A binder for this site on a VOC family protein from Chloroflexota has to satisfy several kinds of chemistry at once. Aromatic rings and prolines in the target's loops offer nonpolar surface to cover, while its strands mix hydrophobic side chains with an asparagine and an arginine, which are costly to bury without polar partners.

The target sequence: MMGRLSHFEITADDPDRAAEFYRKAFGWELKDWGGPFKYILATTGPKDQAGIDGAIMPRHDTKQAVINTISVDSWEAGARAVSEAGGNVLTEKNAIPGLGYTAYCRDTEGNVFGIFQADETAALAAAPAGAVQEKPTPS

The starting binder, a helical miniprotein of 94 residues: NSEREAFLSKLKKRAKFLSKLKDKDDRFFFMQLMVQNFYLFQKMLEKKYGKDDKEANKFLDKLFEFLKGVIDKEFSGDPHYYNYFLSRLKKVRQ

Backbone model:
Amino acid sequence: MMGRLSHFEITADDPDRAAEFYRKAFGWELKDWGGPFKYILATTGPKDQAGIDGAIMPRHDTKQAVINTISVDSWEAGARAVSEAGGNVLTEKNAIPGLGYTAYCRDTEGNVFGIFQADETAALAAAPAGAVQEKPTPS
Amino acid sequence: NSEREAFLSKLKKRAKFLSKLKDKDDRFFFMQLMVQNFYLFQKMLEKKYGKDDKEANKFLDKLFEFLKGVIDKEFSGDPHYYNYFLSRLKKVRQ
């Protein structure tokens, strides 16, 4: 199974300061998502150009500078592939309403990353329980 | 209604899973996702029934108390994270 990187999250000690850096250096469009946790959506180019969009969020005590998300055609097949390759699936299938299903995983190096299955019918109450962080649809 | 009861049931299962986590960063991340899930559910009910729907708000207050209980149980021994998550949970209902 092949999966494309489709989203990234940059952790920062000061997300607004980090957002200003990327705006000044590369012209990224930065928009606070507006939820209960600080999460700055980053549009890194026009939608008709190749590339991926992401976000900037607080580092807190995490050791990771970046959390990547890999798009999968099937959440179940993706989760199985992670486990069979020696990684761990850290969360149950999580719904992001109207967008799809995700999980956080850990690879064999100890890095956390996400998997995401696009599904416009995703709903919180109808899907297996899980913590959900709203993310932009991968480009 | 069944949608609300299904969400609460799933949230209870997640709280049980959280109680088994040992890694401090995993526990932090998982609690953050639970509070976020509550926020998203509230937004969904608000879109469906309006912000002033009495029964939806009663249920959301029930969920708030449940999640406050989870934070009390799981983070009372860590005042920094306890106060952090309590403040984020309160922000959802504001």

Every structure and binding verdict here is a prediction from a modelled interface, not a measurement. Mutations always refer to the binder.

The first design makes R88G in helix 4, where the arginine hydrogen-bonds to the backbone of target P36 and lies against target F37. Its predicted affinity is higher than that of the starting binder. The glycine only grazes those residues, and the binder settles into a new position: its D23 forms a salt bridge with target R106 and its F29 reaches target I67 and V112, while some other helix 2 contacts lapse. Removing the long side chain may allow a better fit elsewhere. R88G is carried forward.

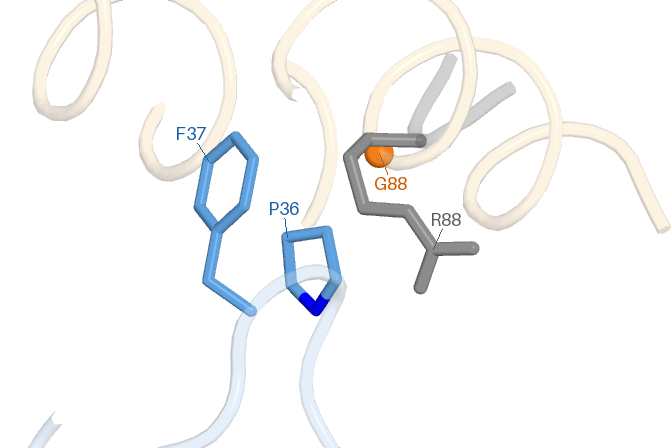
R88G beside target P36 and F37, with the old side chain gray, the new residue orange and target residues blue. These views use one predicted model apiece and draw its polar contacts as dashes; a bond that most other predictions lack is treated as absent in the text.

The next design combines D25E and Y84E. Binder D25, in helix 2, touches target T62, while Y84, in helix 4, rests on target F37 and H60 and hydrogen-bonds to the histidine. The modelled interface is plausibly as stable as before, so neither mutation is kept. E25 adds a salt bridge to target R106, and E84 loses the histidine. A gain and a loss may be cancelling.

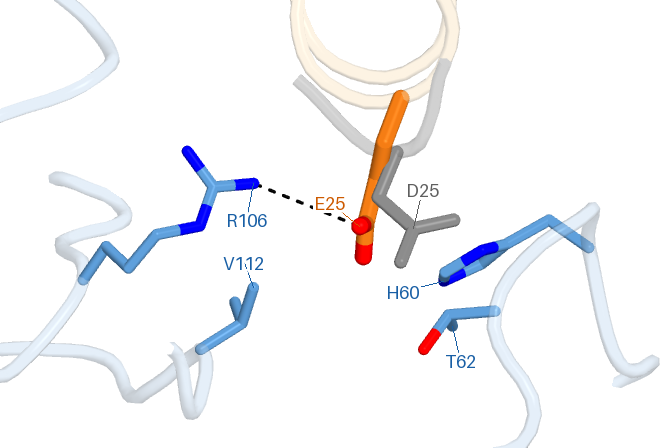
D25E with target H60, T62, R106 and V112.

K20R changes a helix 1 lysine with no lasting target contact, and D23S replaces the loop aspartate paired with target R106. The binder bearing both is predicted to stick about as well as the best design so far, which stays in place. R20 finds no steady partner and S23 only brushes the target arginine, suggesting that this salt bridge is dispensable.

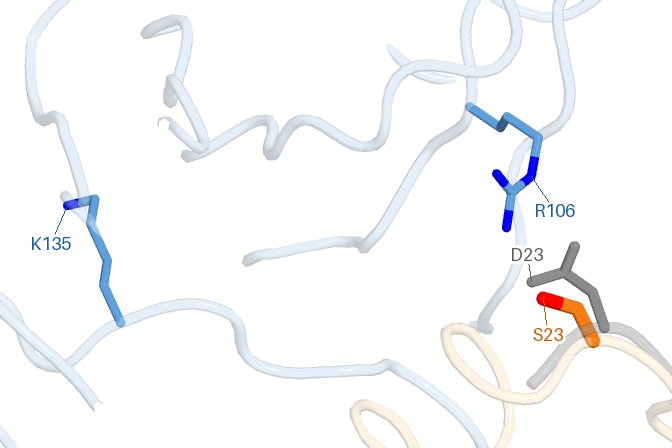
D23S with target R106 and K135.

D23A removes the same salt-bridging aspartate, this time alongside V35L in helix 2, where the valine sits against target P36 and F37. Following these mutations, predicted binding is reduced, and both are dropped. The model cannot place this binder reliably, so there are no contacts to explain the result. Since serine is tolerated at position 23, crowding by the larger leucine is a reasonable but unproven suspect.

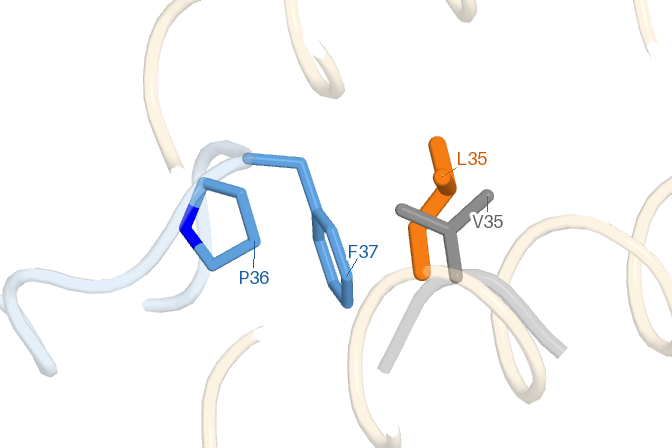
V35L with target P36 and F37.

Q32Y and V35A alter neighboring turns of helix 2, where the glutamine touches target F37 and the valine touches both P36 and F37. The affinity forecast is a decline from the best design so far, and the pair is discarded. Both new residues meet target F37, but A35 loses P36 and the binder shifts. Alanine may underfill the space, or tyrosine may displace the helix.

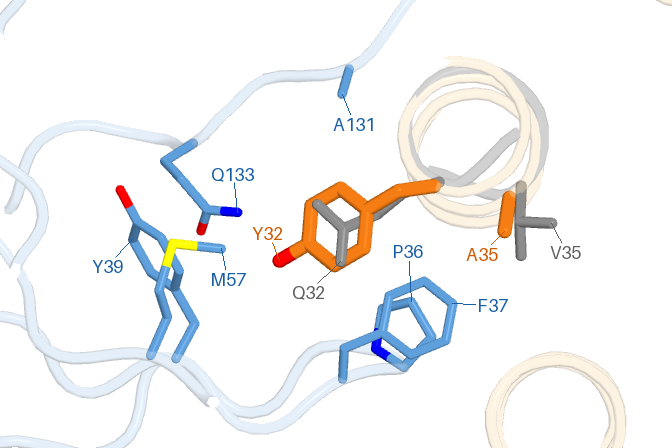
Q32Y and V35A with target P36, F37, Y39 and M57.

F29W and L40M also lie in helix 2. Binder F29 nestles among target M57, I67, Y104 and V112, whereas L40 only skims target W33, P97 and L124. Seemingly, the variant's computed affinity matches that of the best design so far, and it is set aside. W29 retains only target Y104, and M40 settles on target P97. The larger ring or the methionine may make up for the lost packing.

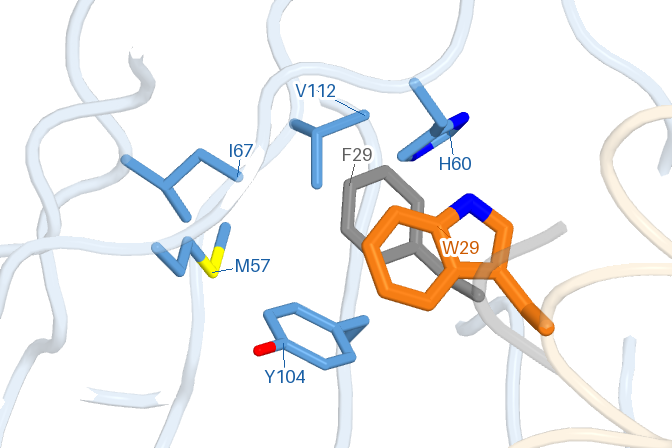
F29W with target M57, I67, Y104 and V112.

N37H replaces a helix 2 asparagine that hydrogen-bonds to target N94. The modelled interface is plausibly less stable, so asparagine stays. The histidine bonds to the backbone of target A95 and touches L124, but the bond to N94 disappears, as does binder L33's contact with that residue. The compact amide probably suits this polar spot better than a ring does: one hydrogen bond is not automatically worth another.

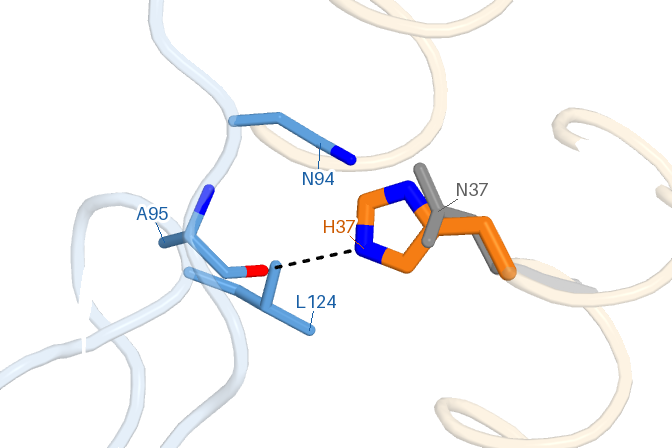
N37H with target N94, A95 and L124.

D25G and Y39A trim two side chains in helix 2. The aspartate touches target T62, and the tyrosine spreads over target W33, G35 and P36. This binder is expected to stick worse than the best design so far and is not retained. G25 has no stable contact, A39 reaches only target P36, and the binder moves, losing salt bridges to target E92 and R106. Lost aromatic cover could be responsible, as could glycine's tendency to loosen a helix.

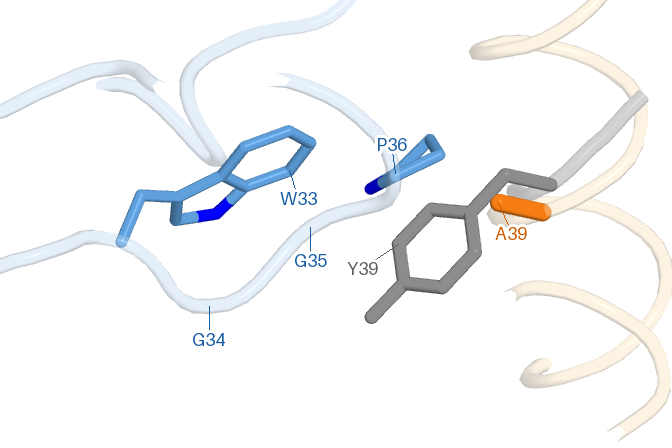
Y39A with target W33, G34, G35 and P36.

D25E returns, now with D26A. Binder D25 touches target T62, while D26 lies against target L90 and forms a salt bridge with R106. Following these mutations, predicted binding is greatly enhanced. E25 takes over the salt bridge, A26 keeps the leucine contact, and binder F29 trades target I67 for L90 and T91.

The likely lesson is a division of labor: the longer acid reaches the arginine, while a nonpolar, helix-favoring alanine faces the leucine. Neither mutation is tested alone, so the credit belongs to the pair, and both are carried forward.

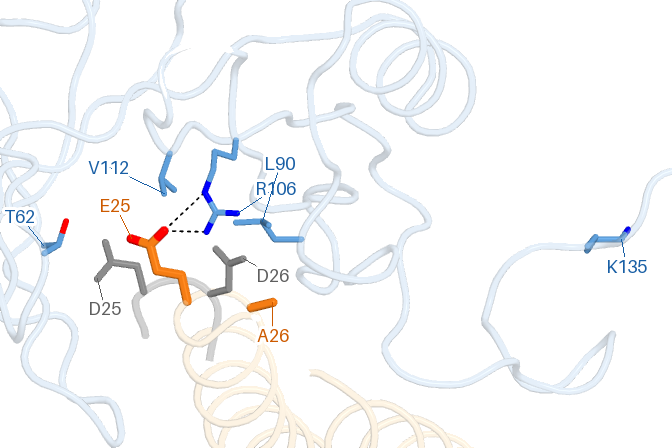
D25E and D26A with target T62, L90, R106 and V112.

F30T and L33Q make helix 2 more polar where the phenylalanine contacts target T91 and E92 and the leucine contacts target T91 and N94. The affinity prediction is an improvement over the best design so far, and both are kept. T30 makes only glancing contact, Q33 keeps the leucine's partners, and binder F17 now lies against target T91 and E92. Threonine may make room for that ring, and glutamine may suit its polar neighbors better, though the effects cannot be separated.

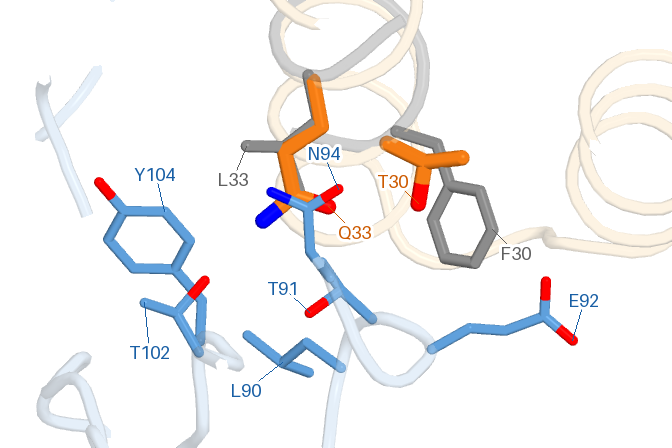
F30T and L33Q with target L90, T91, E92 and N94.

Further along helix 2 come K43Q and M44A. The lysine scarcely reaches target E134, and the methionine leans on target L124. Computed affinity appears about the same, so the best design so far stands. Q43 has no regular partner and A44 meets target P128 instead, suggesting that this target loop can accommodate different side chains.

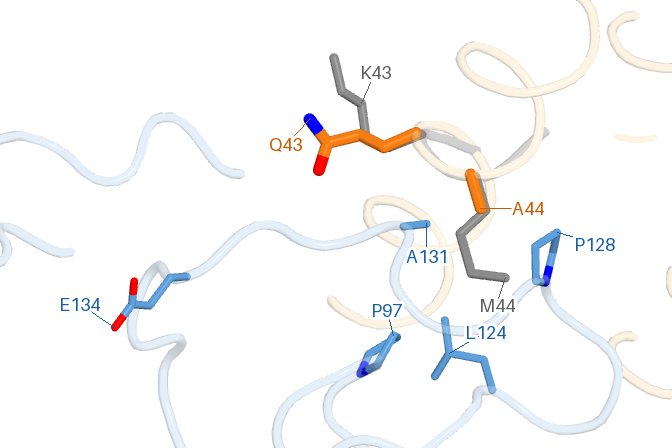
K43Q and M44A with target L124, P128 and E134.

F17Y adds a hydroxyl to the helix 1 ring that covers target T91 and E92. The interface is predicted to be about as stable as before, and phenylalanine remains. Y17 keeps target E92 and hydrogen-bonds to the backbone of target L90. That bond may only repay the cost of taking the hydroxyl out of water.

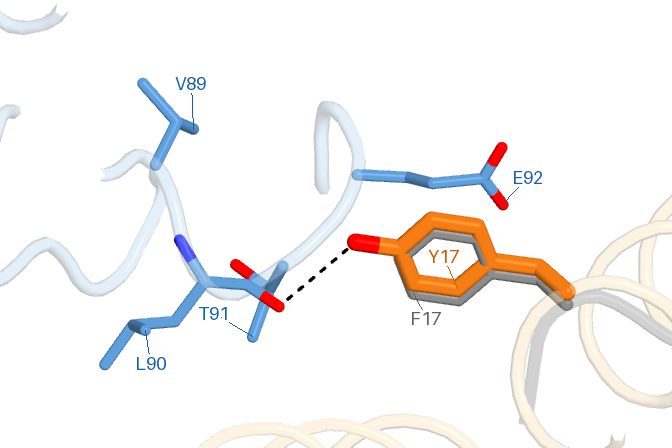
F17Y with target V89, L90, T91 and E92.

F17L takes the same ring away from target T91 and E92. This binder is expected to hold as well as the best design so far, and is not adopted. L17 still touches target E92, although binder R14 loses its salt bridge to that residue. Position 17 apparently does not require an aromatic ring.

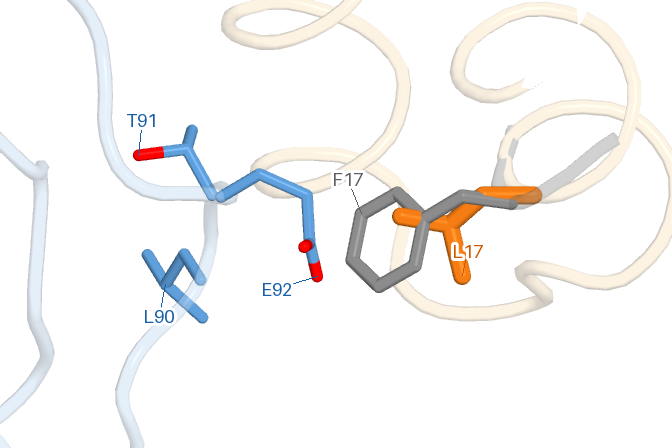
F17L with target L90, T91 and E92.

Q32R is paired with K43Q, changing the glutamine on target F37 and the lysine near target E134. Following these mutations, predicted binding is essentially unaltered, and neither is kept. R32 stays on F37 and adds a hydrogen bond to target Y104, but binder H80 and Y81 lose their hold on target H60, possibly offsetting the gain.

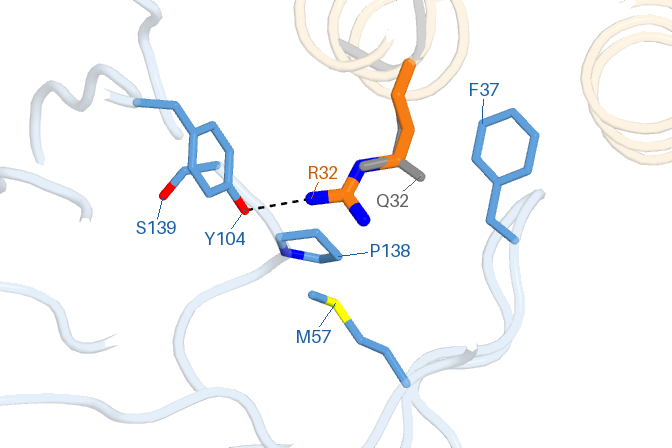
Q32R with target F37, M57 and Y104.

Y81L and Y84L replace two rings in helix 4. Binder Y81 contacts target H60 and hydrogen-bonds to both the side chain and backbone of D61, while binder Y84 rests on target F37 and H60. The affinity forecast shows no real departure from the best design so far, so the tyrosines stay. L84 preserves both packing partners, while L81 hardly reaches target D61. The lost hydrogen bonds may be worth little because water can replace them.

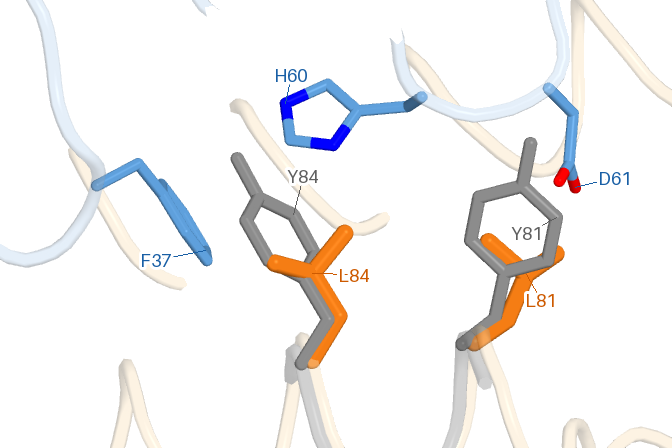
Y81L and Y84L with target F37, H60 and D61.

K10M and Q32E change a helix 1 lysine bonded to the backbone of target L124 and the glutamine against target F37. Seemingly, predicted affinity is level with that of the best design so far, and the pair is left out. M10 has no persistent contact, while E32 still lies on target F37. Glutamine, arginine and glutamate may all serve here through their methylene groups.

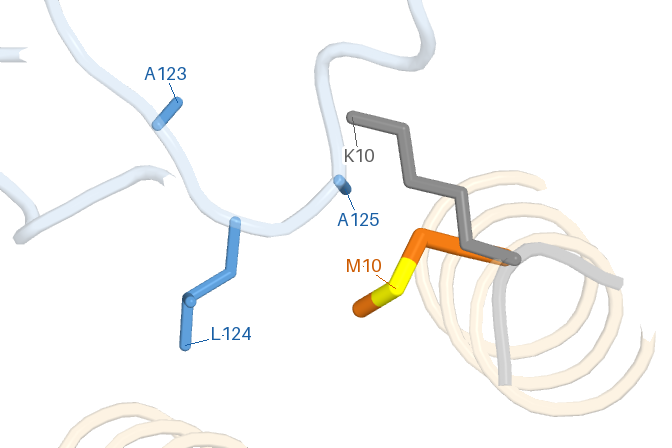
K10M with target A123, L124 and A125.

The best design overall carries D25E, D26A, F30T, L33Q and R88G. It is predicted to bind far better than the start, with a confidently modelled interface.

Its sequence: NSEREAFLSKLKKRAKFLSKLKDKEARFFTMQQMVQNFYLFQKMLEKKYGKDDKEANKFLDKLFEFLKGVIDKEFSGDPHYYNYFLSGLKKVRQ

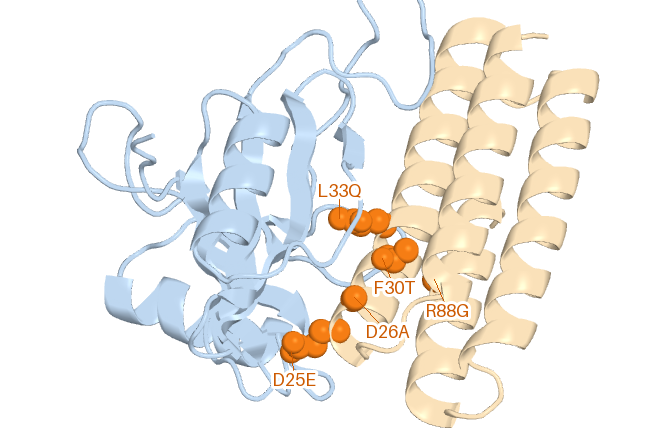
The final complex, with the target pale blue, the binder pale orange and side chains that differ from the start as orange spheres.

For this target, the predictions favor an interface carried by binder helix 2. They favor glutamate at position 25 for target R106 together with alanine at 26 against target L90, and threonine at 30 with glutamine at 33 near target T91 and N94. The best design retains F29 against target Y104 and V112, N37 for target N94, and V35 and Y39 over the target loop from W33 to F37. Helices 1 and 4 add support, with glycine preferred to arginine at 88 and some latitude at 17, 81 and 84.

The predictions argue against histidine at binder position 37 and, less certainly because the mutations come in pairs, against resizing V35 or stripping the ring from Y39. Across these designs they favor side chains that fit their surroundings in size and polarity, and an extra hydrogen bond alone is no assurance of a gain.